Q: The target is the bacterial enamine deaminase RidA: MKKRHSIYVDGASHRAPIPAACRIGSLLVTGVINGNDPATGEFPDSLDEQCRLLFAQVRAIVEAAGGATADIIKMTVWLKDRNDKTALNREWLAMFPDPEDRPARHTPPGADLEGPRLIQADFMAVLGDGAQT

The starting design is a 91-residue minibinder: NELIDRQIEELKAIRDKLFEEQRPVVAVAVVLDAKVDDAQEAGKNSANAPEAKKIIAATYAELEPYFDQIAGYSAMIDGVNKKIAALRALQ

Predicted starting complex, target first:
Amino acid sequence: MKKRHSIYVDGASHRAPIPAACRIGSLLVTGVINGNDPATGEFPDSLDEQCRLLFAQVRAIVEAAGGATADIIKMTVWLKDRNDKTALNREWLAMFPDPEDRPARHTPPGADLEGPRLIQADFMAVLGDGAQT
Amino acid sequence: NELIDRQIEELKAIRDKLFEEQRPVVAVAVVLDAKVDDAQEAGKNSANAPEAKKIIAATYAELEPYFDQIAGYSAMIDGVNKKIAALRALQ
């Protein structure tokens, strides 16, 4: 029985040969997630739209792995401008509205985001029994 | 089509304005959310628990209309995004 399960999501930020995420047992770890439109591959001009699309991809990836956003234990978020977290916090509060039930979050300084990217993220999740199928 | 492109740009401007109006509401929600977190931490001390419960309940009640406003703006933005997608499909 193979140990690793590679997760590919239609319209994800990366294409083959790079899976969107990988799962071993209950542990899910993602690659880099961008704020691109999955239908067109294009990046909206605004951070507000890139955040919306990025969080939609977060949900799509964890669900493709058989989990839910409640299984997410940590997100790392890179912002081109760390001084404006309003769009990030909008999506964060919408996905994780209960302050007692949130993943860890880290926004490292000095992000060097390529091209039109205003935000990137990755996450880790601990999936339940059903997610192992 | 130059007319469709102009309509899309007008819709993008509307969407940008909705995001800008939403921003101060999000800012207040973040502050109230932190107040809940502070009260929960204080309530771990049994002497503070009854007062902490009062503060938590009151702050969630205060927070609810801000979450409703945020959701309302997000619904309008979703509507604008659907109109943009429909116009792009005509090209």

How does it sit on the target?

A: Every structure and binding effect here is computed rather than measured. The binder's first helix makes most of the contacts. Its F19 rests against target D48, E49 and R90, while its V26, V30 and V36 continue along the surface. Binder R15, R23 and D33 form salt bridges. From the second helix, F67 meets target L93 and N81 hydrogen-bonds to target E49.

Q: Binder F19 lies against target D48, E49 and R90. With F19->K, does the binder become less sticky?

A: Yes, it is predicted to be far less sticky, with no reliable pose. Lysine probably cannot replace the ring's broad packing surface.

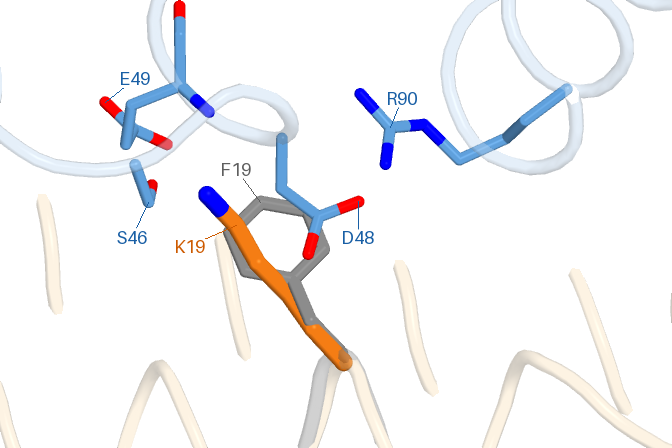
F19->K near target S46, D48, E49 and R90, with the old side chain gray, the new one orange and target residues blue. Throughout, dashed lines are the polar contacts of just the one model drawn; the description keeps to bonds found in a majority of the models.

Q: Binder D33 forms a salt bridge with target R102. Would D33->T strengthen the grip?

A: No, the modelled grip weakens greatly, and the mutant's placement is uncertain. Losing the charge pair is the likely cause.

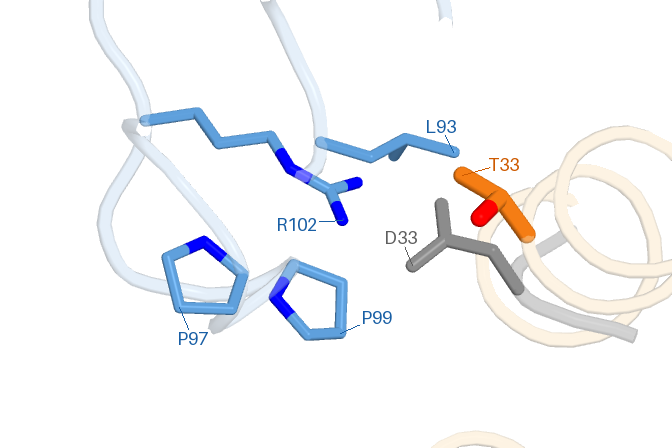
D33->T beside target L93, P97, P99 and R102.

Q: Binder I77, on the second helix, only grazes target E49. With I77->V, is there a gain, a loss or no real change?

A: A predicted gain, making this mutant the running best. V77 packs against target R52, binder D78 gains a salt bridge to that arginine, and binder R23 gains a hydrogen bond to target T86. Binder Q22, R23 and F67 lose their interactions with target R90, D48 and L93, respectively. The smaller side chain may let the helix settle against R52.

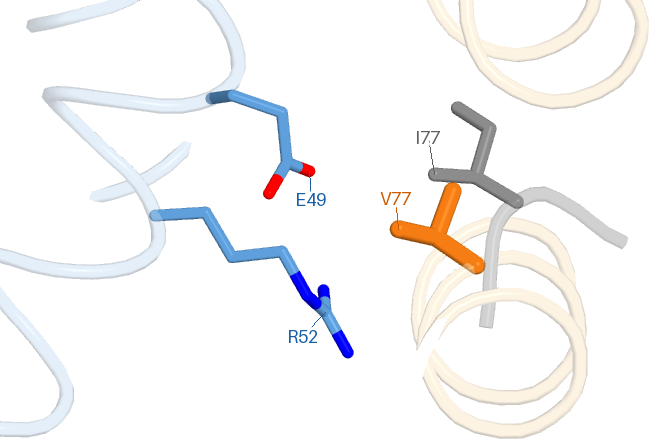
I77->V beside target E49 and R52.

Q: Binder F19 still meets target D48, E49 and R90. Does F19->R leave binding intact?

A: No, it badly impairs predicted binding, and no dependable pose emerges. Despite the nearby acids, positive charge seems a poor replacement for aromatic packing.

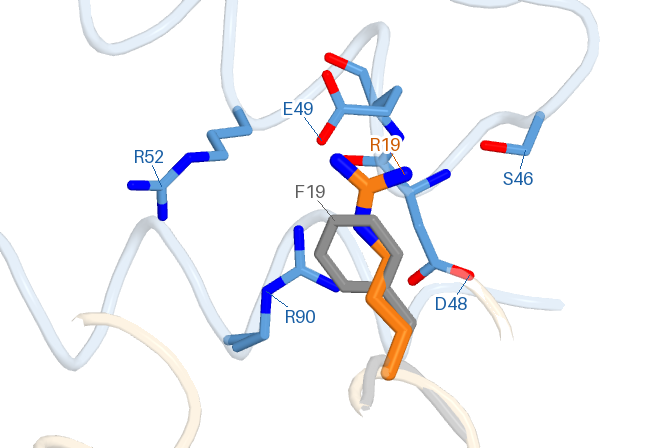
F19->R overlaid on the earlier pose, with target S46, D48, E49, R52 and R90.

Q: Binder R23 pairs with target D84 and both touches and hydrogen-bonds to target T86. Which way does binding move with R23->E?

A: Sharply downward in the prediction, without a clear pose. Glutamate probably turns attraction to D84 into repulsion.

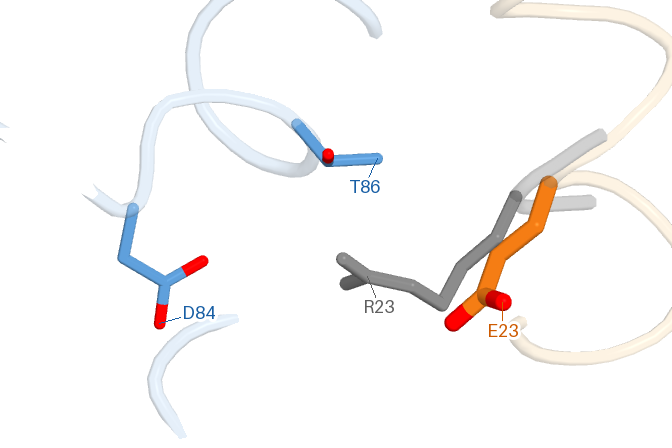
R23->E beside target D84 and T86.

Q: How does D33->W, at the binder's salt bridge to target R102, alter the interaction?

A: The computed interaction is greatly diminished, and the placement is unresolved. Like threonine, tryptophan lacks the negative charge, and bulk apparently cannot compensate.

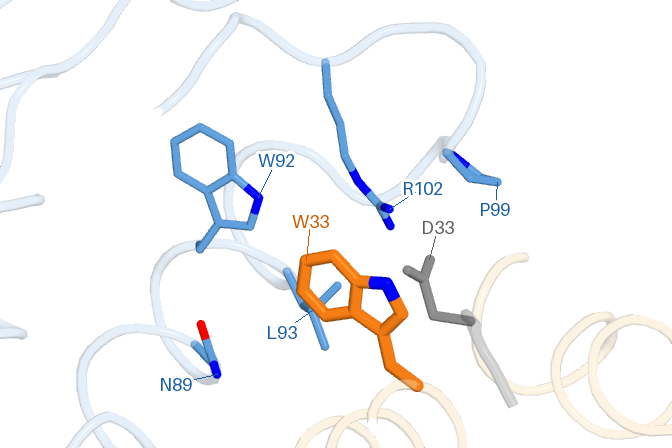
D33->W among target N89, W92, L93, P99 and R102.

Q: Binder V77 rests on target R52. Does V77->N make the binder less sticky?

A: Yes, far less by prediction, with no trustworthy pose. This spot may prefer a compact nonpolar group to an amide.

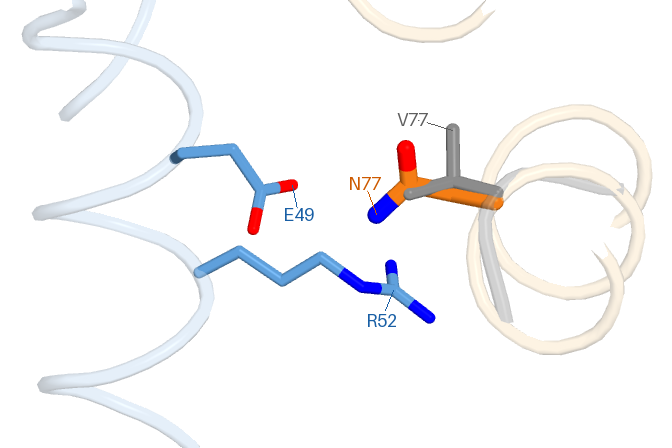
V77->N overlaid on the earlier pose, with target E49 and R52.

Q: In the running best, binder N81 just brushes target E49 and R52. Would N81->K tighten the grip?

A: No, the expected grip is much weaker, and the pose is uncertain. Such light contacts explain little, though lysine might crowd or repel R52.

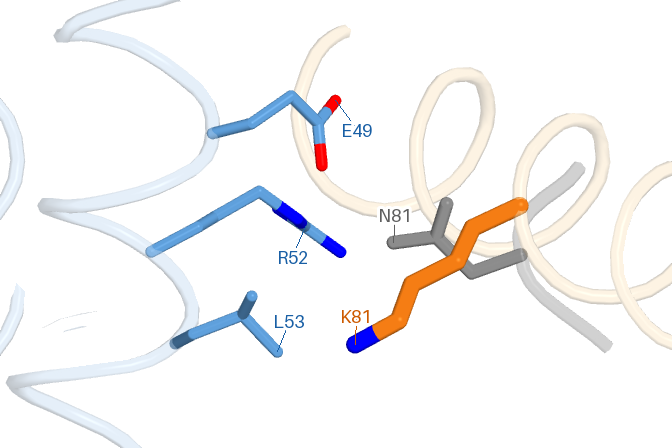
N81->K beside target E49, R52 and L53.

Q: Binder Q40, on the first helix, touches and hydrogen-bonds to target E100. Take Q40->I: gain, loss or no real change?

A: A computed gain, so I40 joins V77 in the running best. Isoleucine gives up the hydrogen bond but still lies against E100. Packing along that glutamate's carbon atoms may matter more than bonding to its tip.

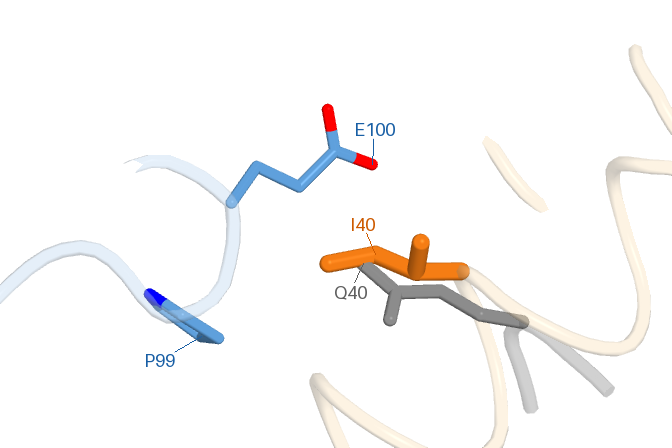
Q40->I beside target P99 and E100.

Q: On this background, binder F19 again contacts target D48, E49 and R90. Does F19->K preserve binding?

A: No, predicted binding is severely impaired, again without a settled pose. The gains elsewhere apparently cannot offset losing the ring.

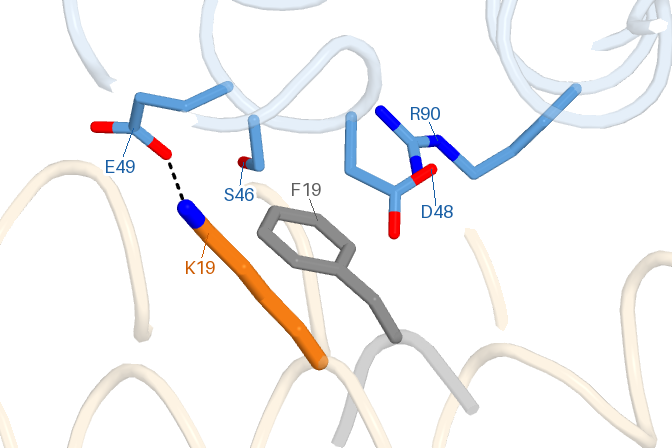
F19->K among target S46, D48, E49 and R90.

Q: Binder Q22 now only skims target R90. In which direction does Q22->H take binding?

A: Steeply downward in the model, with no reliable placement. The faint original contact does not explain so large an effect.

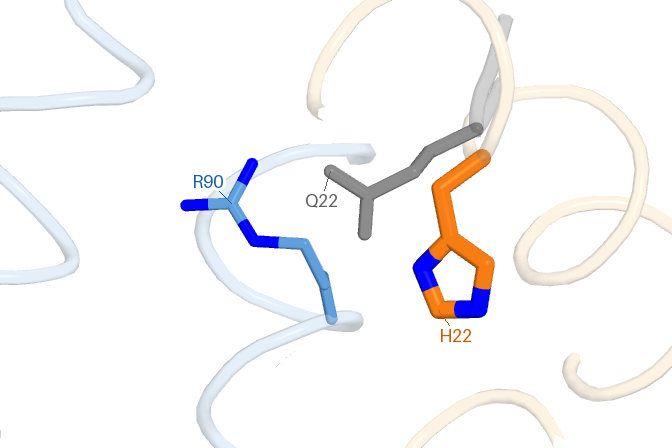
Q22->H beside target R90.

Q: Binder V26 nestles against target T86, N89 and R90. What does the V26->G substitution do to the interaction?

A: It greatly diminishes the predicted interaction and leaves the pose in doubt. Glycine removes the packing side chain and may also loosen the helix.

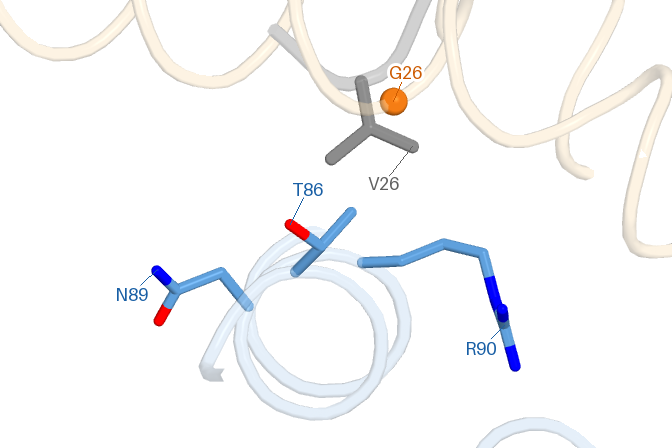
V26->G among target T86, N89 and R90.

Q: Binder Y66, on the second helix, has no consistent target contact. Is the Y66->P mutant less sticky?

A: No, it is predicted to be stickier, and P66 joins the running best. Proline makes no lasting contact either, so contacts do not explain the gain. It often bends helices and might adjust this one's shape.

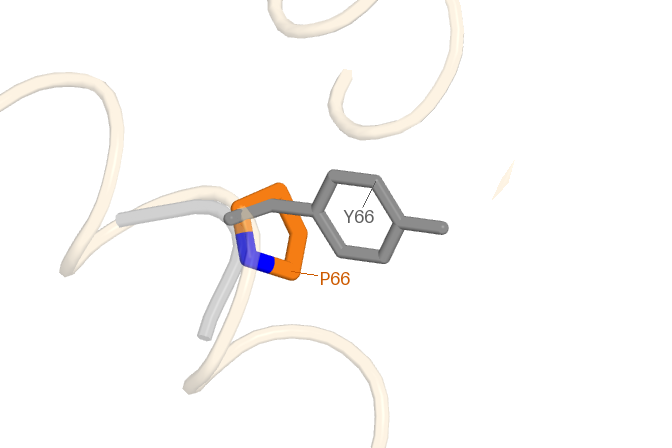
Y66->P, with no target residue close enough to be drawn.

Q: Binder S74 makes hydrogen bonds to target R52, including through backbone. Would S74->N strengthen the hold?

A: No, the modelled hold is much weaker. N74 only brushes target R52, R90 and A94, although binder Q22 regains packing against R90. Serine's short hydroxyl probably fits a geometry that the larger amide cannot.

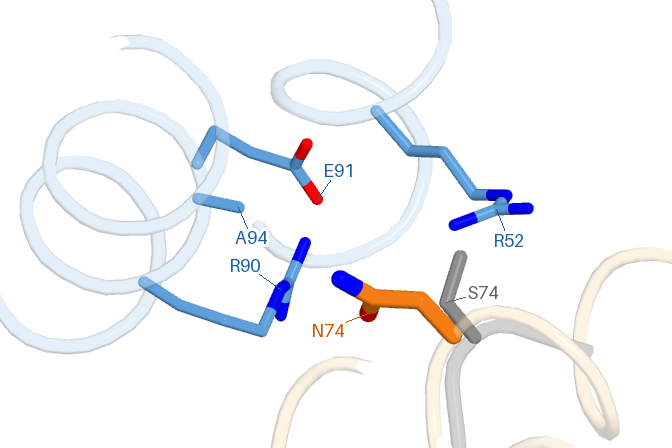
S74->N among target R52, R90, E91 and A94.

Q: Binder V77 still leans on target R52. With I40 and P66 present, is V77->N a gain, a loss or neither?

A: A large predicted loss. N77 touches and hydrogen-bonds to R52, and binder D33 gains contact with target L93. However, binder V26 loses its packing against target N89, and binder Y60 loses a hydrogen bond to target E100. The new bond may not repay those losses and the cost of stripping water from an amide.

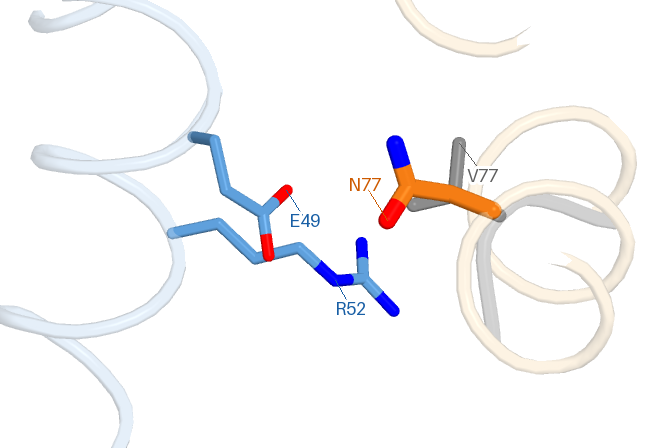
V77->N beside target E49 and R52.

Q: Does V77->K, at that same contact with target R52, leave binding intact?

A: No, computed binding suffers heavily, and no convincing pose remains. A long, positive side chain probably both crowds and repels the arginine.

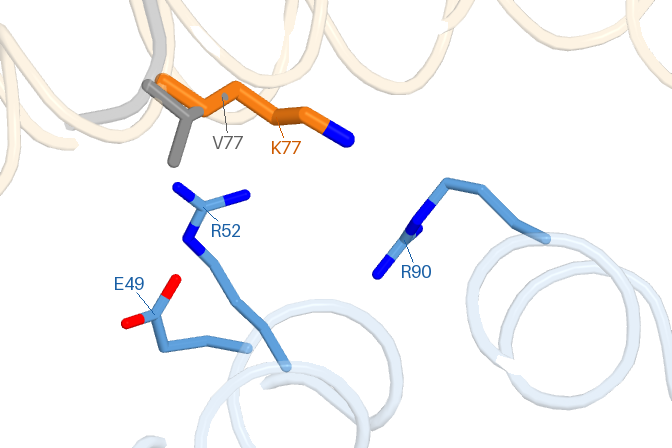
V77->K overlaid on the earlier pose, with target E49, R52 and R90.

Q: Binder R23 retains its salt bridge to target D84 and its hydrogen bond and packing with target T86. Which way does R23->P move binding?

A: Far downward, by prediction. Proline still touches T86 but makes neither polar link, and it may distort the helix. Together with the glutamate mutant, this suggests that arginine's charge and reach matter.

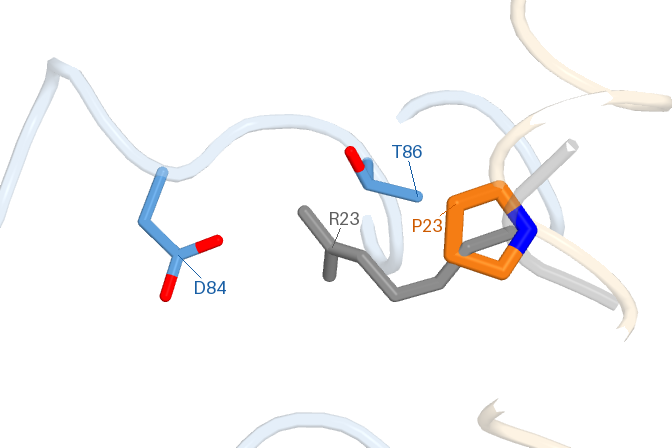
R23->P beside target D84 and T86.

Q: Binder D78 forms a salt bridge with target R52. How does D78->A alter the interaction?

A: The modelled interaction is much diminished. Alanine has no stable target contact, the binder shifts, and its S74 and V77 lose their hold on R52. The salt bridge seems to anchor that cluster.

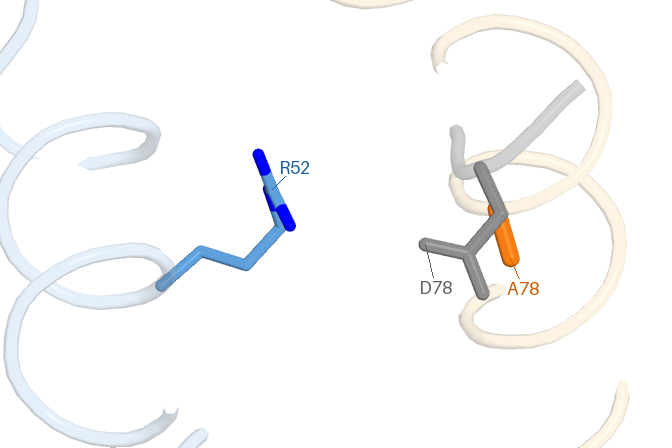
D78->A beside target R52.

Q: Which design is best overall?

A: The one carrying I77->V, Q40->I and Y66->P: NELIDRQIEELKAIRDKLFEEQRPVVAVAVVLDAKVDDAIEAGKNSANAPEAKKIIAATYAELEPPFDQIAGYSAMVDGVNKKIAALRALQ

It is predicted to bind far better than the start, with a confidently modelled interface.

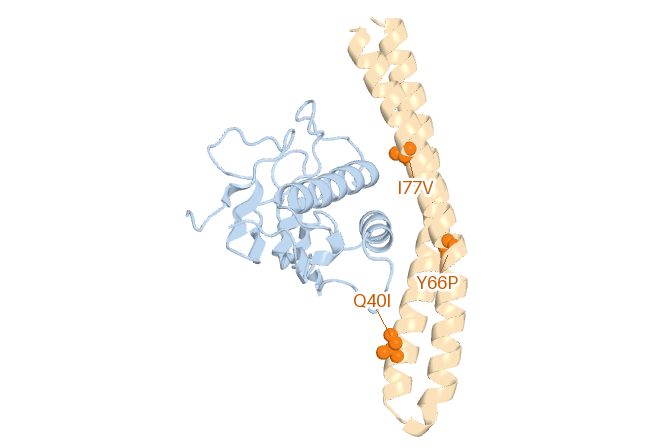
The final complex, with the target pale blue, the binder pale orange and the side chains changed by Q40->I, Y66->P and I77->V as orange spheres.

Q: What does this target want from a binder?

A: On the binder's first helix, the predictions favor aromatic F19 against target D48, E49 and R90, nonpolar V26 against target T86, N89 and R90, and nonpolar I40 against target E100. They also favor complementary charges, with binder R23 facing target D84 and binder D33 facing target R102.

On the second helix, they favor surrounding target R52 with a small hydroxyl at 74, a compact nonpolar side chain at 77 and an acid at 78. Binder Y60 and F67 cover target L93 and the loop from P97 to E100, though no substitution tests them. Proline is favored over tyrosine at 66 for unclear reasons.

The predictions argue against breaking those charge pairs or stripping the side chain from binder position 26. They also disfavor positive charges at 19, 77 or 81, asparagine at 74 or 77, and histidine at 22.